# Side-chain substitutions in a minibinder against a component of DNA polymerase V

An isoleucine flanked by a proline and a serine marks the binding site on the target, a component of DNA polymerase V. The starting design, a 77-residue minibinder, meets it with helices 1 and 3, while helix 2 lies against the target's N-terminal region. All structures and binding outcomes here are computed, not measured.

Target sequence: MSKKLPIYFSDDAWSSLQDLMGPEGKPSPTINSMLEQIVQQAELADQLRLTPVLPQSKVSIPVSLERIPAGPAFSTKDEQGKAIDLNEFLIQNPISTFIAHVDSESMLGVGLEVNDPIIIDRSIEAKHYDIVVALIDNNDSTIKRLMMTNKMSKSDIKDIFGDENYPLPQLWLKAENPEYEHIIPTENQTFVIWGVVTFNLKRLYHR

Starting binder: MKLVRAAYHLFLQNALEFEKYNLDPVRMEKKLEVILALFENLYDAVKDELSEDEKQEYREMKEYMEDEIEKEVKAAQ

Predicted structure:
């Protein structure tokens, strides 16, 4: 059973809708397609168990100006470090930034373990070698390393695939665990970068 | 407010998608304007039930979306 609801469009938005529909298109199919995509975004947020990052406080934490050595001696430099707030350190755009938990071992080789909390920022433009959340065919989400083939050397391709001329699309997804396959999308698959993983907040204290 | 946030997420996805696959800034700008209109209509449908924190979240998302559309208008011209 269909529903009819009024929707208000400014003149500019209405003009843009008409341009998207084309001269023989209709508003209802165009709007319904966009509403279905909005519902898919909500369902994905539920699947990923996303928690918005909502800073509630500022806590200044001193930062040492000197590195902590692995060996027996510290430098005796007495310069005061700048204080930082962890929310400001971790969150560049709060309304596009989320915390989620790793649910796969496909990135284990770079330290992403199941149940690790991660920070995902949807406002960052993904670049070659970023760790991303990606959607394949609008149904499956995954965390992988984004690879841009035009940014890879032939040596890089040979190291990964054993053949410097291995056929690759312009964008593909690298697993960082040998027990997992890379995702090399075919021309028939949809492939969307949902967001960039900026931090792994791995808990190291277990008592 | 769940669908309002979901409309914002769709906006983000479309605004950043074209470095990956598609580089048609005119079509993108128009799509973003329609998504913003849907976002506003979804908010209007629920705004009387929202907390002041949620209304502030809406204003921040709207400002970001408007700034991004302005960038896309310049890129399309």
């Amino acid at each position: 059973m269909s529903k009819k609801l009024p929707i208000y469009f400014s003149d500019d938005a209405w003009s843009s809708l008409q341009d998207l529909m084309g001269p023989e298109g209709k508003p209802s199919p165009t709007i319904n397609s966009m509403l279905e995509q909005i519902v898919q975004q909500a369902e994905l947020a539920d699947q990923l168990r996303l928690t918005p990052v909502l800073p509630q406080s500022k806590v200044s934490i001193p930062v040492s100006l000197e590195r902590i050595p692995a060996g027996p001696a510290f430098s005796t430099k007495d310069e005061q470090g700048k204080a930082i707030d962890l929310n400001e350190f971790l969150i560049q755009n709060p309304i596009s930034t989320f915390i989620a938990h790793v649910d796969s071992e496909s990135m284990l080789g770079v330290g992403l373990e199941v149940n690790d909390p991660i920070i995902i920022d949807r406002s960052i433009e993904a670049k070659h070698y970023d760790i991303v959340v990606a959607l394949i065919d609008n149904n499956d989400s995954t965390i992988k390393r984004l690879m841009m083939t035009n940014k890879m050397s032939k040596s890089d391709i040979k190291d990964i695939f054993g053949d410097e001329n291995y056929p690759l699309p312009q964008l593909w997804l690298k697993a960082e665990n040998p027990e997992y396959e890379h995702i090399i999308p075919t021309e028939n698959q949809t492939f969307v970068i949902w967001g960039v993983v900026t931090f792994n907040l791995k808990r190291l204290y277990h008592r | 407010m769940k669908l309002v946030r979901a409309a914002y997420h769709l906006f983000l996805q479309n605004a950043l998608e074209f470095e990956k696959y598609n580089l048609d800034p005119v079509r993108m700008e128009k799509k973003l304007e329609v998504i913003l209109a849907l976002f506003e209509n979804l908010y209007d449908a629920v705004k009387d039930e929202l907390s002041e924190d949620e209304k502030q979240e809406y204003r921040e998302m709207k400002e970001y979306m408007e700034d991004e559309i302005e960038k896309e208008v310049k890129a399309a011209q």

Each variant is made from the best design so far and compared with it. Substitutions are always in the binder.

(1) In p.Ala6Glu + p.Leu16Lys, both substitutions lie on helix 1, where Ala6 rests against target Ile38, Gln41 and Ala42, and Leu16 touches target Ser123. Modelled in complex with the target, the variant is seemingly a weaker binder and is dropped. It has no reliable placement, so its contacts are unknown. A charged glutamate may fit poorly in the close, largely nonpolar space around position 6, although Lys16 could also contribute.

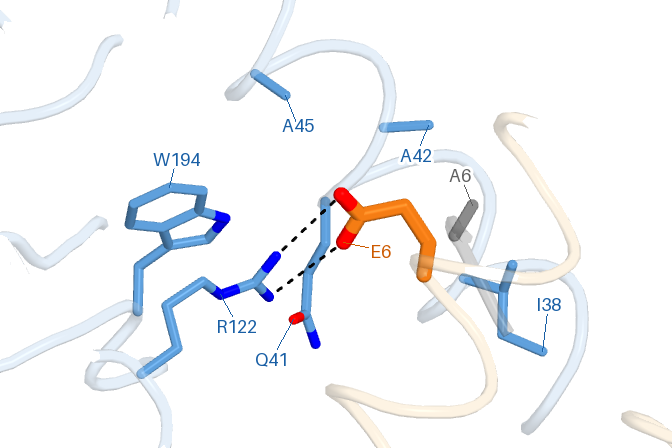
Close-up of p.Ala6Glu, with the old side chain in gray, the new one in orange and target residues, including Ile38, Gln41 and Ala42, in blue. Here and below, any dashes link polar atoms that lie close in one sampled model; the discussion ignores those that don't recur across predictions.

(2) The variant p.Leu10Tyr + p.Glu19Tyr + p.Arg27Thr + p.Lys31Gln spans helices 1 and 2. Leu10 contacts target Gln37, Ile38 and Gln41, Glu19 has no consistent partner, and Arg27 and Lys31 lie against target Leu20. The predicted binding outcome is a loss, and the starting design stays. No dependable complex emerges, so the cause cannot be assigned.

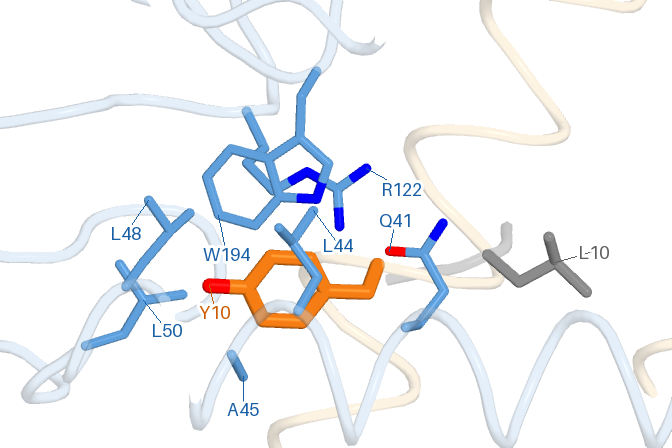
The p.Leu10Tyr substitution, laid onto the earlier design's pose, near target Gln41, Leu44 and Ala45.

(3) The substitution p.His9Tyr replaces a helix 1 histidine that contacts target Gln41 and Phe98 and hydrogen-bonds to target Arg122. In summary, the prediction is an improvement, and Tyr9 is carried forward. The tyrosine gives up the bonds to target Arg122 but adds contacts with target Ala45, Leu50 and Pro52, and hydrogen-bonds to the Leu50 backbone. Its larger ring probably fills this mostly hydrophobic pocket more completely.

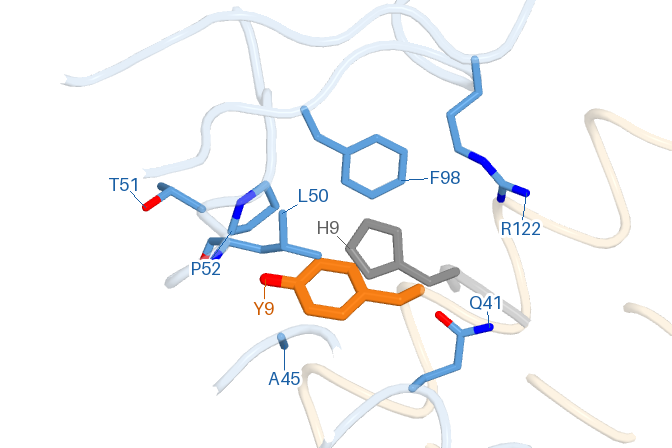
The p.His9Tyr substitution among target Gln41, Ala45, Leu50, Pro52 and Phe98.

(4) On helix 2, p.Arg27Lys changes a residue that leans on target Leu20. Following this substitution, the binder is expected to bind about as tightly as the best design so far, and Arg27 stays. Lysine keeps the charge but only grazes the leucine, suggesting that close packing here matters little.

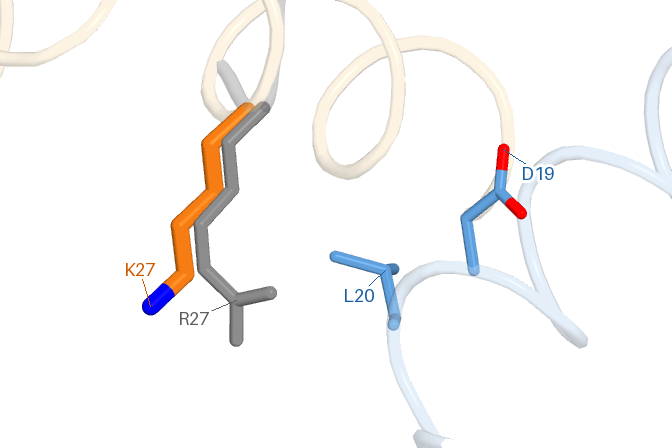
The p.Arg27Lys substitution beside target Asp19 and Leu20.

(5) In p.Ala6Gly + p.Ala7Thr + p.Tyr21Asn + p.Asn22Gly, both alanines touch target Ile38, and Ala6 also meets target Gln41 and Ala42. Tyr21 and Asn22, where helix 1 runs into a loop, make no lasting contact. This sequence is predicted to bind more loosely and is set aside. Gly6 and Thr7 scarcely reach the target, and binder Tyr9 loses its packing against target Leu50. All the replacements are relatively poor helix formers, so together they may destabilize helix 1.

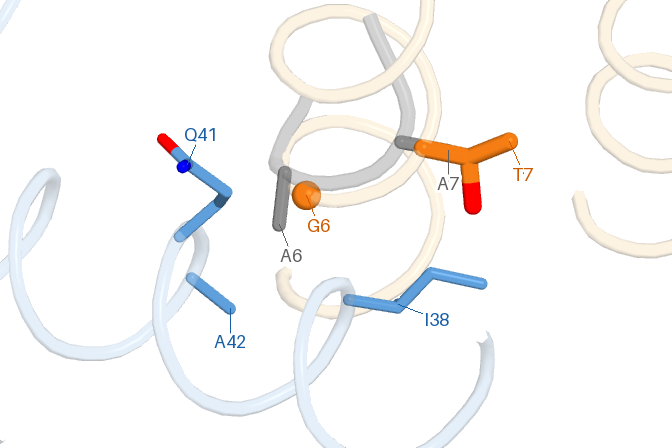
The p.Ala6Gly + p.Ala7Thr pair opposite target Ile38, Gln41 and Ala42.

(6) The substitution p.Glu60Asp shortens an acidic helix 3 side chain that lies against target Gln56. The modelled variant seems no different as a binder and is not retained. Asp60 hydrogen-bonds to the same glutamine, a bond that may do little more than replace one with water.

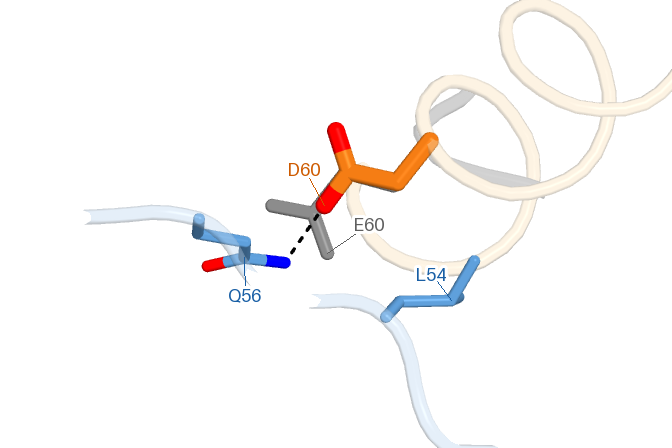
The p.Glu60Asp substitution near target Leu54 and Gln56.

(7) In p.Leu12Asn + p.Gln13Ser + p.Arg27Lys + p.Glu33Val, Leu12 on helix 1 touches target Phe98, and Gln13 hydrogen-bonds to target Gln41. On helix 2, Arg27 contacts target Leu20 and Glu33 hydrogen-bonds to target Ser16. Against the best design so far, the computed outcome is a wash, and nothing is kept. Asn12 bonds to the backbone of target Ile95, Ser13 bonds to target Arg122, Lys27 skims target Leu20, and Val33 meets target Ala13 and Ser16. The new contacts may simply offset those surrendered.

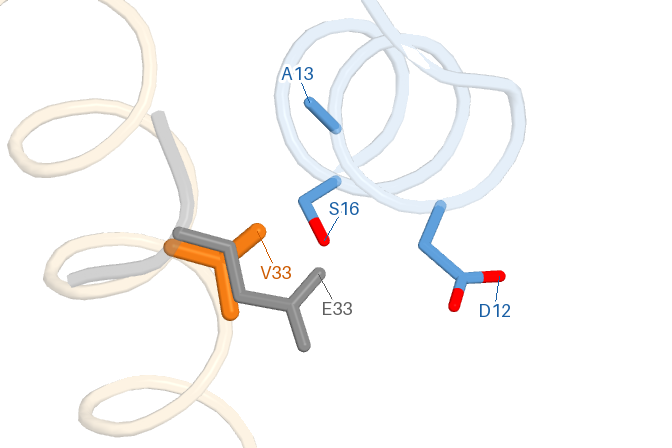
The p.Glu33Val substitution facing target Asp12, Ala13 and Ser16.

(8) Here p.Leu10Tyr appears alone, replacing the leucine beside target Gln37, Ile38 and Gln41. The prediction amounts to a neutral change, and Leu10 stays. Tyrosine keeps those partners and adds target Met34, while binder Tyr9 loses contact with target Gln41. The position apparently has room for a ring, so this substitution alone is unlikely to explain variant 2.

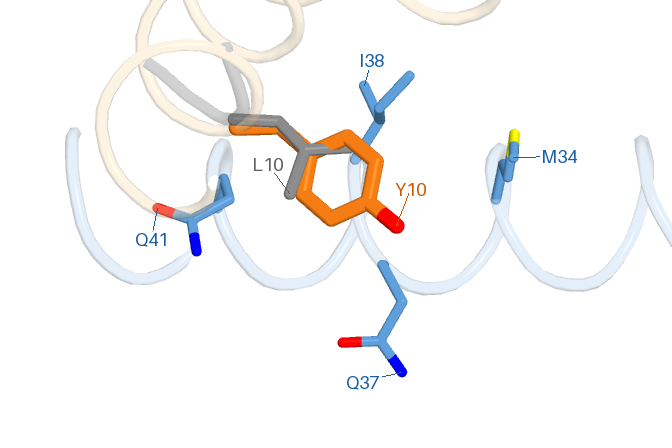
The p.Leu10Tyr substitution with target Met34, Gln37, Ile38 and Gln41.

(9) The variant p.Leu12Gln + p.Glu33Lys replaces the leucine touching target Phe98 and the glutamate bonded to target Ser16. With these substitutions, the binder is expected to bind far more tightly, and it becomes the best design so far. Gln12 retains target Phe98 and hydrogen-bonds to the backbone of target Pro94 and Ile95, while Lys33 forms a salt bridge with target Asp12. Glutamine, longer than asparagine, seems able to reach both ring and backbone, although this variant does not separate the two substitutions.

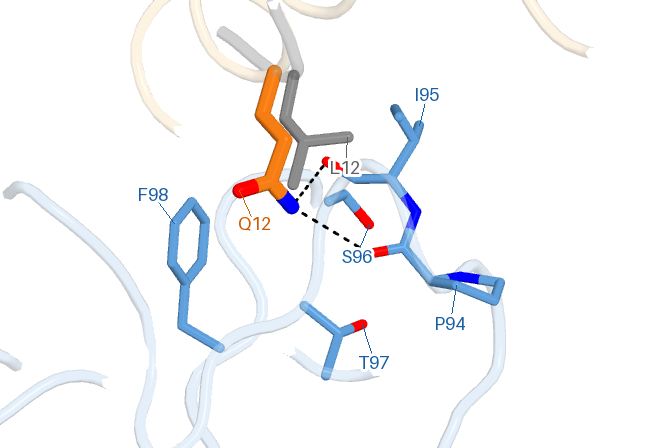
The p.Leu12Gln substitution beside target Pro94, Ile95 and Phe98.

(10) In p.Arg5Ile + p.Lys30Phe + p.Lys33Asn + p.Asn41Phe, Arg5 on helix 1 contacts target Pro52. Along helix 2, Lys30 and Lys33 form salt bridges with target Asp19 and Asp12, respectively, and Asn41 bonds to the backbone of target Tyr8. The sequence is predicted to bind far more loosely and is discarded. Ile5 hardly meets the proline, Phe30 touches only target Asp19, and Asn33 and Phe41 have no stable partners. Removing several polar anchors at once probably loosens helix 2 from the target.

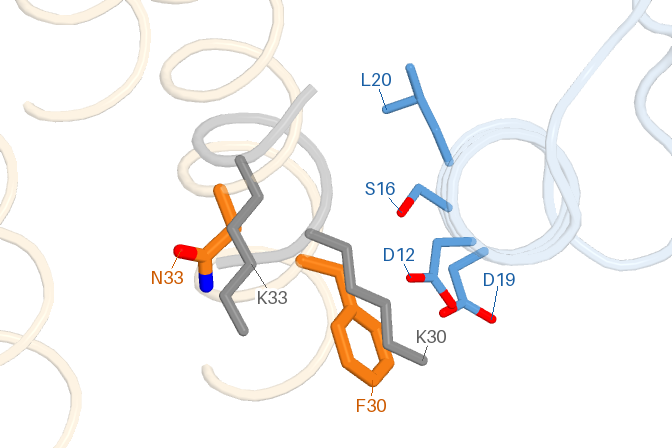
The p.Lys30Phe + p.Lys33Asn pair with target Asp12, Ser16, Asp19 and Leu20.

(11) The variant p.Ala6Gly + p.Glu19Gln + p.Lys33Val + p.Tyr64Phe involves every helix. Ala6 sits against target Ile38, Gln41 and Ala42, Glu19 lacks a regular partner, and Lys33 pairs with target Asp12. Tyr64 contacts target Leu54, Pro55 and Pro94 and bonds to the Pro55 backbone. Modelled with the target, the variant seems to bind equally well and is not adopted. Gly6 and Gln19 make only glancing contacts, Val33 meets target Ala13 and Ser16, and Phe64 rests on target Leu54, Pro94 and Ile95. Nonpolar packing may compensate for the lost polar bonds, and Gly6 alone seems unlikely to explain variant 5.

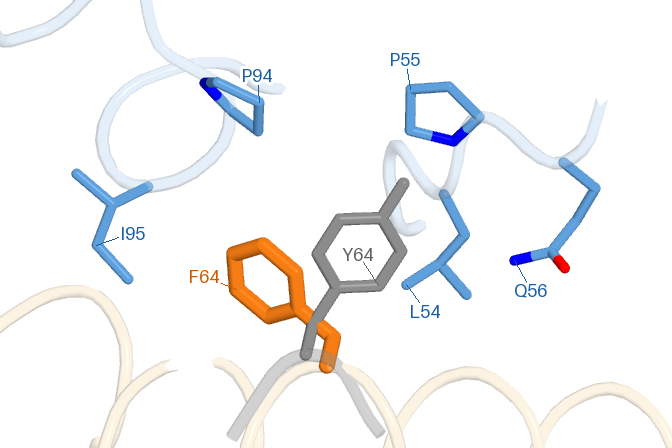
The p.Tyr64Phe substitution among target Leu54, Pro55, Pro94 and Ile95.

(12) On its own, p.Lys33Val replaces the lysine paired with target Asp12. The predicted change is neutral, and Lys33 stays. Valine again settles against target Ala13 and Ser16, so the salt bridge appears replaceable. This points to Gln12 as the likelier source of the gain in variant 9, although removing Glu33 from near an aspartate may also help.

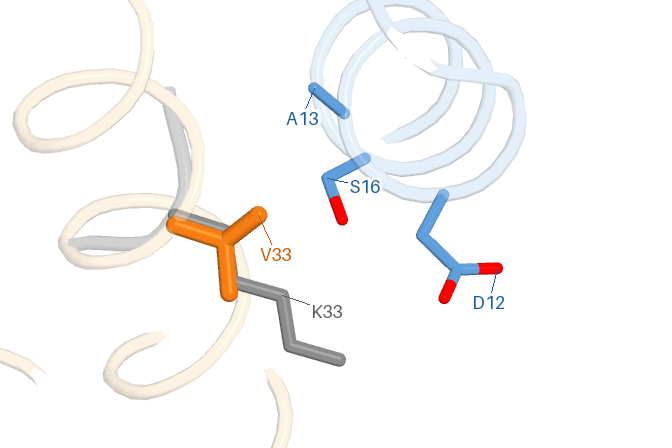
The p.Lys33Val substitution opposite target Asp12, Ala13 and Ser16.

(13) In p.Tyr8Ile + p.Lys31Met, Tyr8 on helix 1 lies against target Pro52, and Lys31 on helix 2 against target Leu20 and Met34. Following these substitutions, the binder is expected to bind far less tightly, and neither is kept. Its position on the target is too uncertain to give contacts. Aromatic rings stack well on proline, so losing Tyr8 is a plausible cause, but Met31 cannot be excluded.

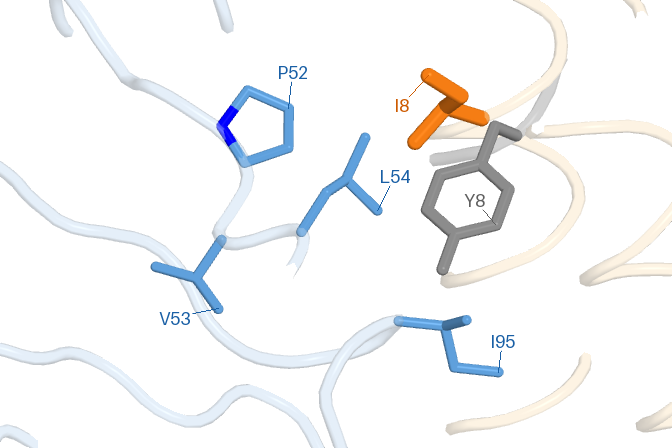
The p.Tyr8Ile substitution near target Pro52, Val53, Leu54 and Ile95.

(14) The variant p.Gln12Leu + p.Ala37Gln replaces the glutamine bonded to the backbone of target Pro94 and Ile95, and a helix 2 alanine touching target Phe9. The predicted outcome is a large loss, so both residues stay. Leu12 keeps only target Phe98. Gln37 contacts target Tyr8, Phe9 and Ala13 and bonds to target Ser10, while binder Asn41 loses target Ile7. The missing backbone bonds at position 12 probably matter, though the bulkier Gln37 may also disturb helix 2.

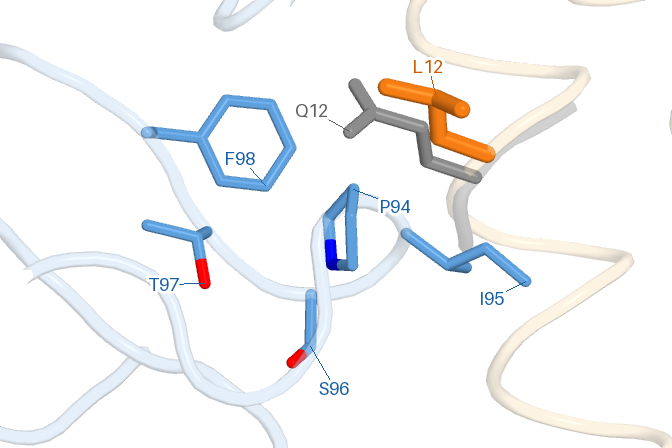
The p.Gln12Leu substitution with target Pro94, Ile95 and Phe98.

(15) In p.Lys2Arg + p.Glu60Leu + p.Tyr64Phe + p.Glu68Tyr, Lys2 on helix 1 forms a salt bridge with target Asp46. On helix 3, Glu60 touches target Leu54 and Gln56, Tyr64 contacts target Leu54, Pro55 and Pro94, and Glu68 brushes target Ile95. This sequence is predicted to bind more tightly and is carried forward. Arg2 keeps the bridge and adds target Ala42, Leu60 keeps both partners, Phe64 meets target Pro94 and Ile95, and Tyr68 also covers that isoleucine. A less acidic, more hydrophobic helix 3 probably suits this nonpolar patch, but no single substitution can be credited.

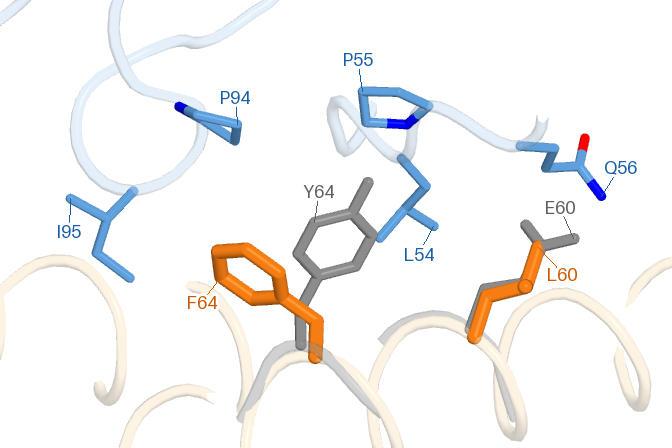
The p.Glu60Leu + p.Tyr64Phe pair among target Leu54, Gln56, Pro94 and Ile95.

Variant 15 is the best design overall, with a confidently modelled interface and far better predicted binding than the start. It carries p.Lys2Arg + p.His9Tyr + p.Leu12Gln + p.Glu33Lys + p.Glu60Leu + p.Tyr64Phe + p.Glu68Tyr.

Final binder: MRLVRAAYYLFQQNALEFEKYNLDPVRMEKKLKVILALFENLYDAVKDELSEDEKQEYRLMKEFMEDYIEKEVKAAQ

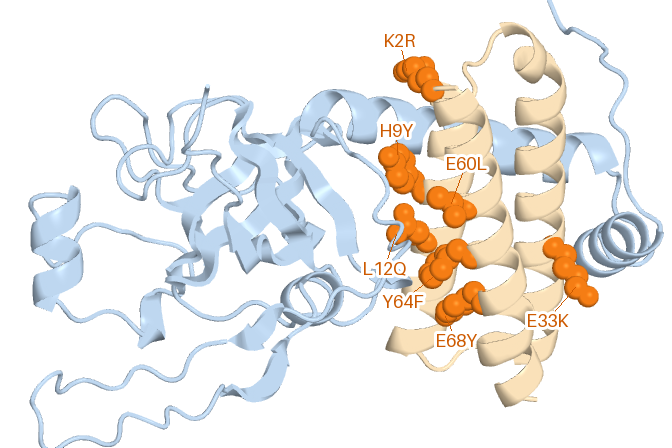
The whole final complex, with the target in pale blue, the binder in pale orange and side chains that differ from the start as orange spheres.

The predictions favor a binder anchored by helix 1, with tyrosine at position 9 filling the pocket of target Ala45, Leu50, Pro52 and Phe98. Less direct evidence supports glutamine at 12, bonding to the target backbone at Ile95, and nonpolar or aromatic side chains at 60, 64 and 68, covering target Leu54, Pro94 and Ile95. Combined substitutions also argue for keeping a ring at 8, alanines at 6, 7 and 37, and the polar anchors Lys30 and Asn41. Binder positions 10, 27 and 33 tolerate tyrosine, lysine and valine, respectively, without predicted gain. The changes to avoid appear to be a charge at 6, several poor helix formers together in helix 1, a side chain at 12 that cannot hydrogen-bond, and wholesale removal of the polar contacts of helix 2.